Substitutions in a minibinder against a Paenibacillus ArsR family regulator

The binder covered a mostly helical surface of an ArsR family transcriptional regulator from Paenibacillus sp. 1011MAR3C5: a stretch of nonpolar side chains bordered by charged ones. Its 94 residues met that surface mainly through helices 1 and 3. All structures and effects described here were computed, and none was measured.

Target: MVEYIDDNEQLDRIFHALSDGTRREMLKLMAERERTVSELAEPFAMSLAAASKHVKVLEHAGLLHRTVQGRTHHCRLESDTMAQAMKWLKFYERIWTASFDALERELMGGLSEDE

Starting binder, the first working design: SYEREQDARATALLLIVFIPGMEALAEIVEMVKAGASRDELLRALERATRDFIRDFAVAEGYAQSPELRRIFARIWNTSMRRFPRLKELIEARN

Structure prediction before any mutation:
């Protein structure tokens, strides 16, 4: 049985996961190639434990897939989730447009009638 | 497949463009409400625009499927129209 995950919940998880600059950089590294947790930790001079916490957040959001070979954890982009995310790009596109609308509206509210 | 893998990269990287971009625009809204100067608003908008252009180009480089490439084109066209409009509105303030 395939369990349905609410689109709004998945979008919220992705947003939370990628609100952190370190996690965004980790995802960029995984976009280039599969990485170990140690390799993800190295550029940021952080402990393996700290890196693992970031990886767990990305994994919970469905952004990466983790495999274990011995004691080594390998992380790669979750291709099936990303393929599903194409329809979520339409949701993000609407939010992107709304972000412009909100700022434009705020700026227009400050213009005087005399301009 | 190569196409699917590359499109997954493009999609992931595009999310990295959207989320900090939306946060940057929201921050500028708060700056306007807080009475930030025109120069402060212009600098924040310039940074947001520059970051968008740089990161979007990287993400777009991976896009393969026609449907995904159309999405990228639409987002680019919208953004390149809307960023200059925001700049005009900031410049029009007293």

1. Binder I71, in helix 3, rested against target L89. I71→A was predicted to be neutral for binding relative to the working design, and was not kept. Alanine only grazed L89, so that contact appeared dispensable.

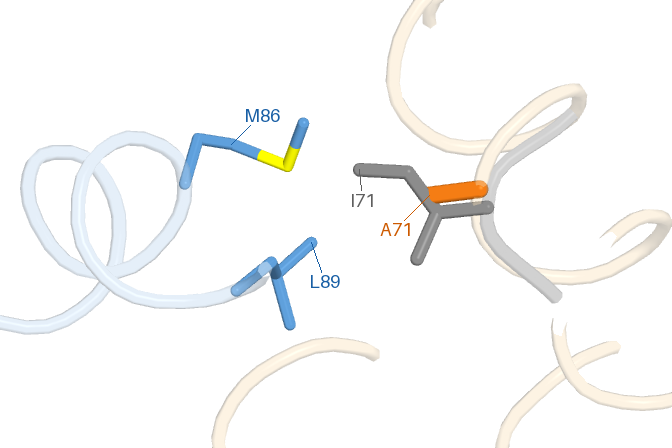
I71→A beside target M86 and L89, with the old side chain gray, the new one orange and target residues blue. In every panel, a dashed line is a polar contact in that particular model; the description keeps to bonds found in a majority of the models.

2. Binder A12, in helix 1, sat against target L77 and M82. The computed outcome for A12→L was flat, and it was dropped. Leucine lost both partners and just brushed target L63, so the added bulk apparently found no useful pocket.

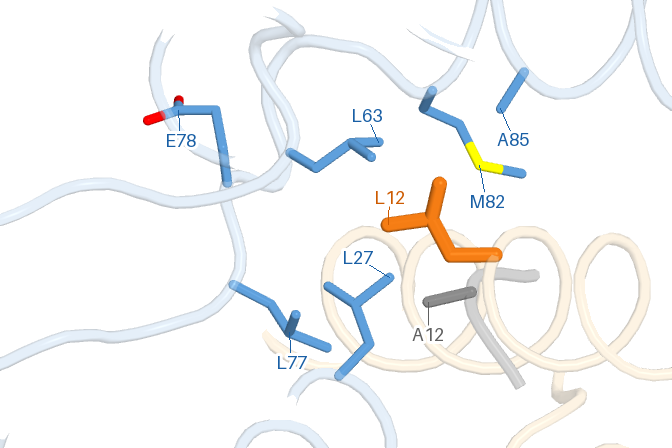
A12→L with target L27, L63, L77 and M82.

3. This mutant combined A8→G in helix 1 with S65→V in a loop. A8 had contacted target M82, while S65 had skimmed target M86. It was expected to bind about as well as the working design, which stayed. Glycine hardly reached M82 and valine had no consistent partner, suggesting that neither original contact mattered much.

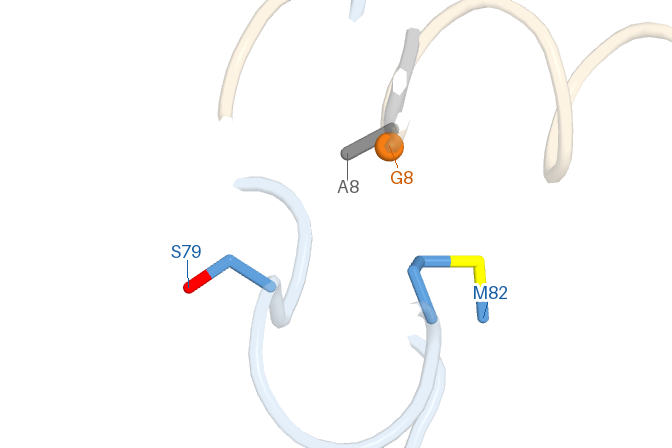
A8→G near target S79 and M82.

4. Binder F18, in helix 1, lay against target Y92 and W96. F18→L was predicted to benefit binding, and the mutant became the working design. Leucine held W96 but lost Y92. The contacts alone did not explain the gain, though a smaller, flexible side chain may have fitted more easily beside those rings.

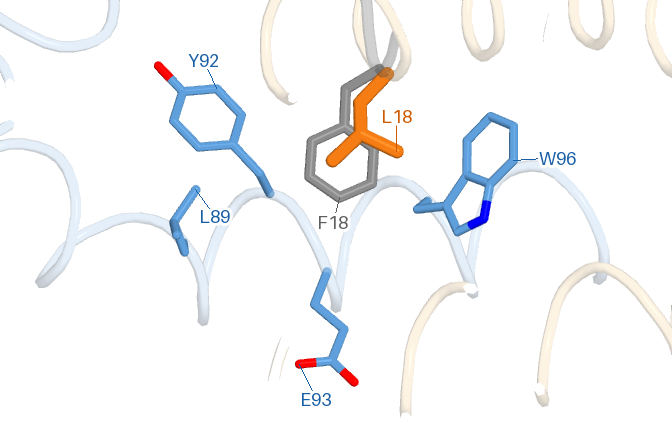
F18→L with target L89, Y92, E93 and W96.

5. I16→V in helix 1 came with R93→L in helix 3. I16 had touched target L18, R24, L27 and K28, and R93 had lain against target L107, hydrogen bonding to its backbone. The computed effect on binding was positive, and both were carried forward. Valine retained all four partners, while leucine moved to target L111. That nonpolar pairing may have helped, but neither substitution was tested alone.

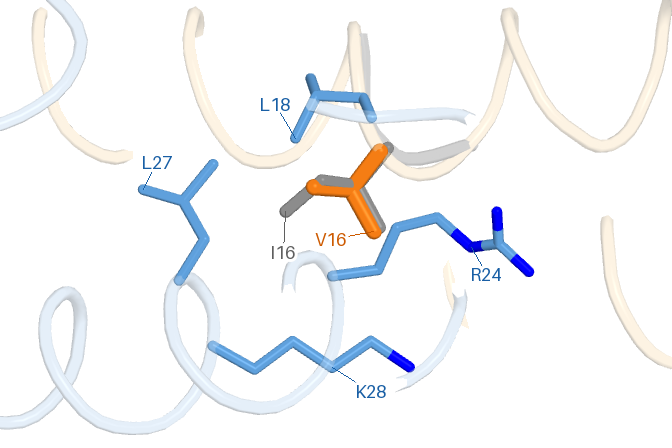
I16→V among target L18, R24, L27 and K28.

6. Binder L14, in helix 1, leaned on target L89. The L14→K mutant was expected to bind less avidly than the working design, and was discarded. Lysine found no stable partner, and binder A8 and A12 also lost contacts. A charged side chain was probably a poor match for this greasy spot.

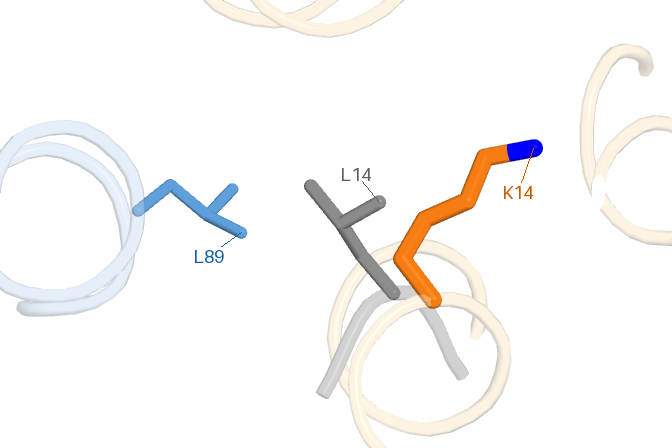
L14→K beside target L89.

7. P20→D and V32→T both fell in helix 1, where P20 had touched target R24 and V32 had touched target E106 and L107. The pair was predicted to be beneficial and joined the working design. Aspartate formed a salt bridge with R24, despite the like charge of nearby target E25, and threonine retained only E106. Binder L15 and L18 picked up target L89 and Y92, respectively. The salt bridge or the removal of a helix-distorting proline could have helped, though threonine's share was unknown.

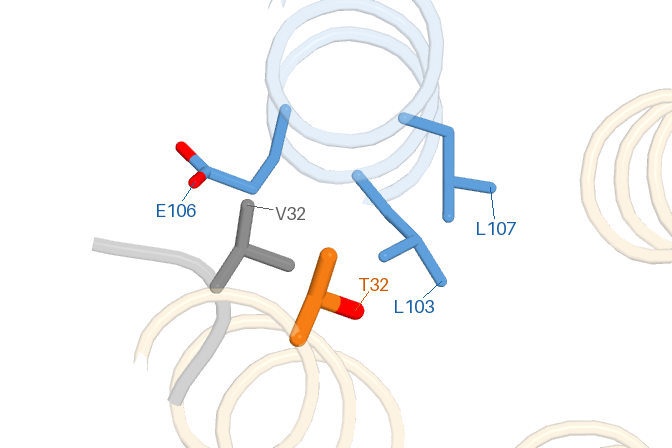
V32→T with target L103, E106 and L107.

8. R74→E and L86→S changed helix 3. R74 had formed a salt bridge with target E93, and L86 had nestled against target F100, L103 and E104. Computed binding came out flat, so neither was kept. Glutamate paired with target K90 but sat near the like-charged E93, while serine made only glancing contacts. Either both sites were tolerant or their effects offset each other.

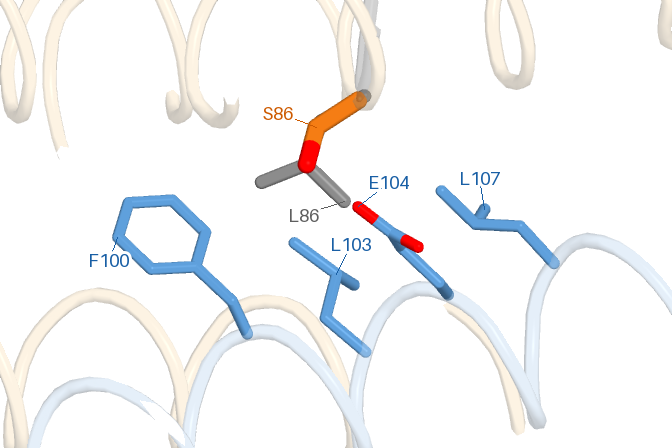
L86→S with target F100, L103, E104 and L107.

9. Binder M22, in helix 1, contacted target I95 and W96. The M22→W mutant was modelled to bind about as well as the working design, and was set aside. Tryptophan touched I95 but not W96, so the site seemed to accept a larger hydrophobic group without rewarding it.

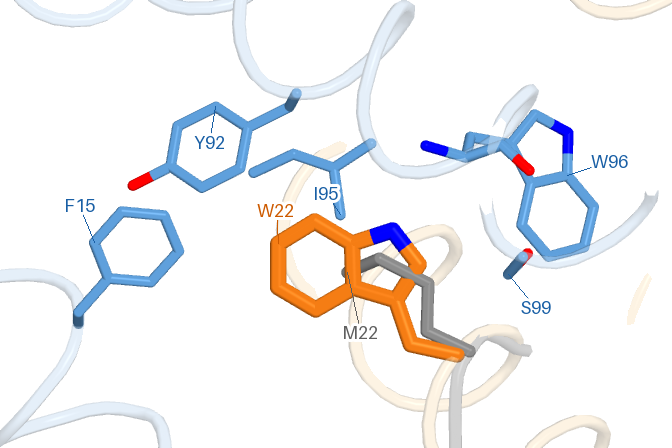
M22→W with target Y92, I95, W96 and S99.

10. Binder V16 lay against target R24 and K28. V16→E was predicted to be strongly detrimental, and valine stayed. Glutamate kept both contacts and even made a salt bridge with K28, but it approached target E25, and binder A12 lost target L27. Repulsion and the cost of partly burying a charge probably outweighed the new bridge at a site that had accepted isoleucine and valine.

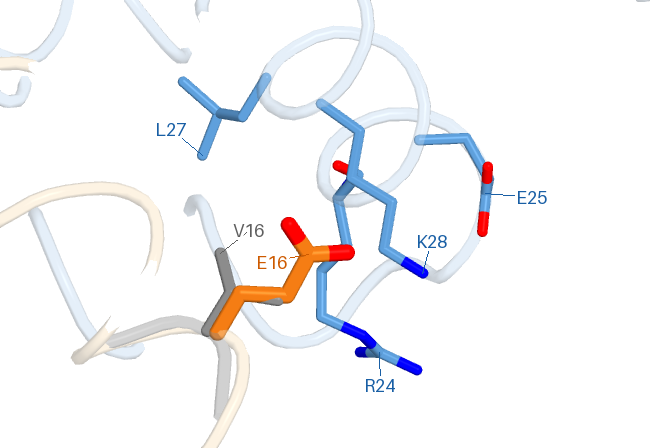
V16→E among target R24, E25, L27 and K28.

11. Binder E5, early in helix 1, scarcely reached target S79. The computed result for E5→D was flat, and it was not adopted. Aspartate hydrogen bonded to S79, but such a bond at the rim probably offered little over bonding to water.

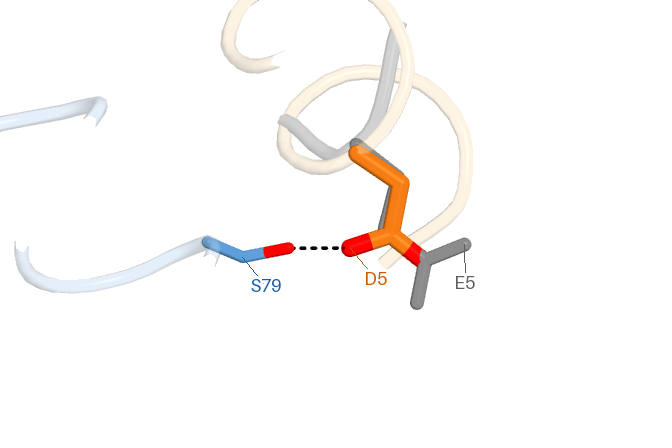
E5→D next to target S79.

12. Binder A92, late in helix 3, grazed target L111. The A92→F mutant was expected to bind much like the working design, which was retained. Phenylalanine also only grazed L111, so the ring apparently added little interface.

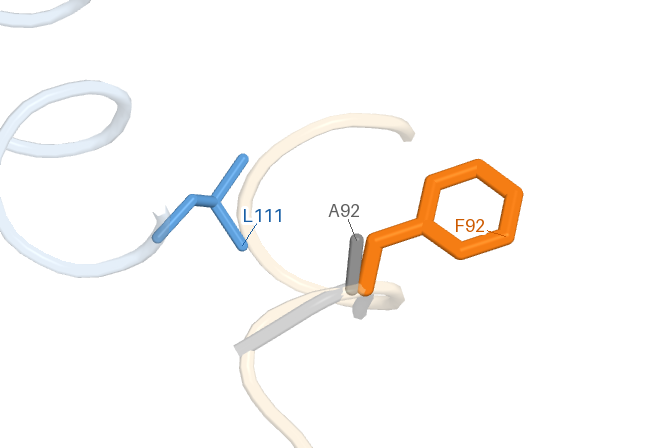
A92→F near target L111.

13. I28→V in helix 1 accompanied E67→D in helix 3. The original residues had touched target L103 and M86, respectively. The pair was predicted to be neutral and was left out. Valine still reached L103, whereas aspartate had no lasting partner, suggesting that the M86 contact contributed little.

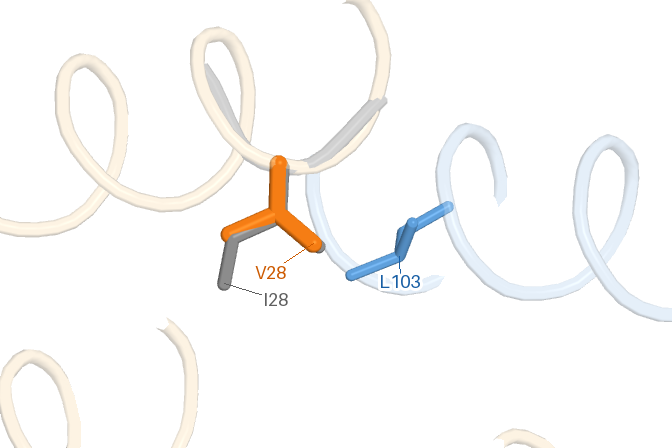
I28→V beside target L103.

14. T11→W in helix 1 was paired with I75→R in helix 3. T11 had fitted against target M82, A85 and L89, and I75 against target E93. The computed outcome was strongly negative for binding, and both were rejected. Tryptophan exchanged L89 for target M86, and arginine formed a salt bridge with E93. Binder A12, M22 and L68 lost target L27, W96 and M86, respectively. Added bulk may have pried the surfaces apart, but either substitution could have been responsible.

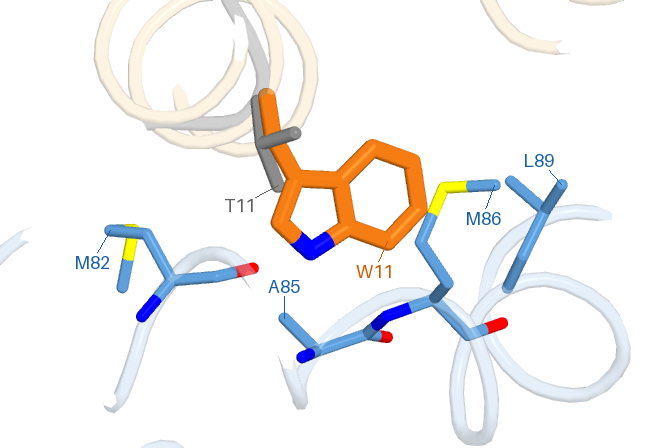
T11→W with target M82, A85, M86 and L89.

15. Binder I19, in helix 1, touched target L18, R24 and Y92. The I19→L mutant was expected to bind about as well as the working design, and isoleucine stayed. Leucine preserved all three contacts, so branching seemed unimportant here.

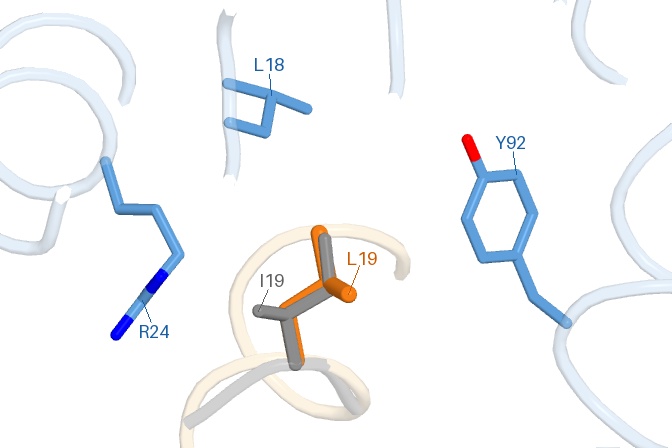
I19→L among target L18, R24 and Y92.

16. M22→K and E23→R altered neighbors in helix 1. M22 had contacted target I95 and W96, and E23 had made a salt bridge with target R24. The pair was predicted to be detrimental and was dropped. Lysine retained only I95, and arginine faced the like-charged R24. Since tryptophan at 22 had also lost W96 without a penalty, the new positive charges were the likelier cause, though their effects were not separated.

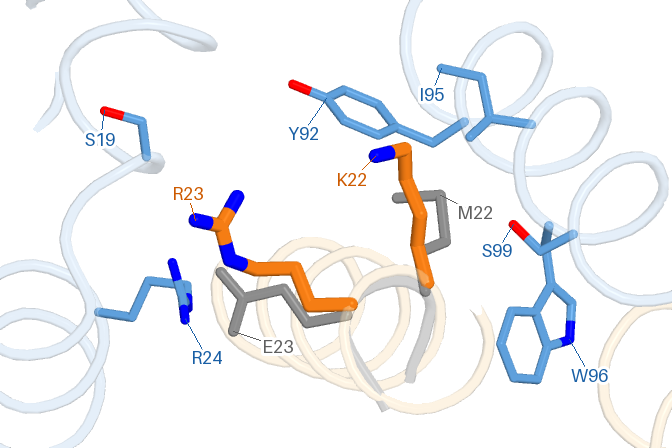
M22→K and E23→R with target R24, Y92, I95 and W96.

17. Binder L25, in helix 1, sat against target W96, S99 and F100. The computed effect of L25→M was flat, and it was not kept. Methionine added target L103 to those partners, while binder A12 lost target M82. Either flexible hydrophobic side chain seemed adequate.

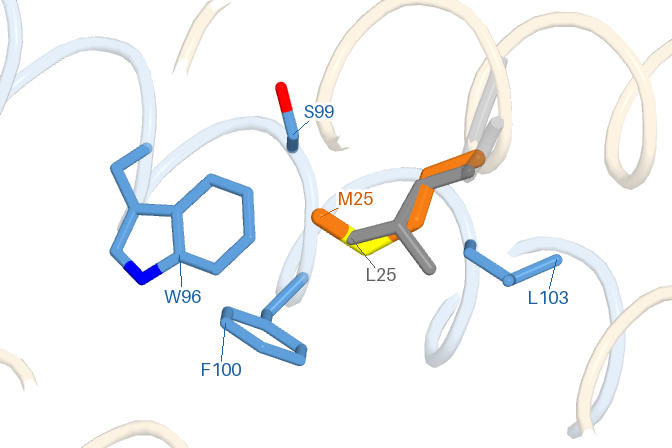
L25→M with target W96, S99, F100 and L103.

The best design carried I16→V, F18→L, P20→D, V32→T and R93→L. It was predicted to bind far better than the starting binder, with a confidently modelled interface.

Final binder: SYEREQDARATALLLVVLIDGMEALAEIVEMTKAGASRDELLRALERATRDFIRDFAVAEGYAQSPELRRIFARIWNTSMRRFPRLKELIEALN

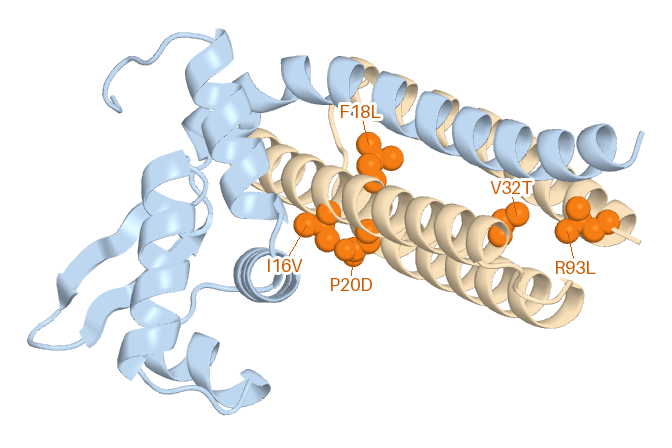
The final complex, with the target pale blue, the binder pale orange and side chains that differ from the start as orange spheres.

For this target, the predictions favored a nonpolar face on helix 1: leucine at binder 14 against target L89, leucine over phenylalanine at 18 against target Y92 and W96, and a compact aliphatic residue at 16 beside target R24 and K28. Binder 19, 22 and 25 each accepted another hydrophobic side chain. Helix 3 covered target W96 through L111, using untested residues such as F83 and L89 along with leucine at 93.

Acidic residues at binder 20 and 23, facing target R24, also appeared to be favored, although that evidence came from double mutants, as did the support for T32 and L93. The predictions argued against lysine at 14, glutamate at 16, positive charges at 22 and 23 together, and tryptophan at 11 combined with arginine at 75. Extra bulk at 12 or 92 brought no predicted gain, and a new salt bridge did not by itself ensure one.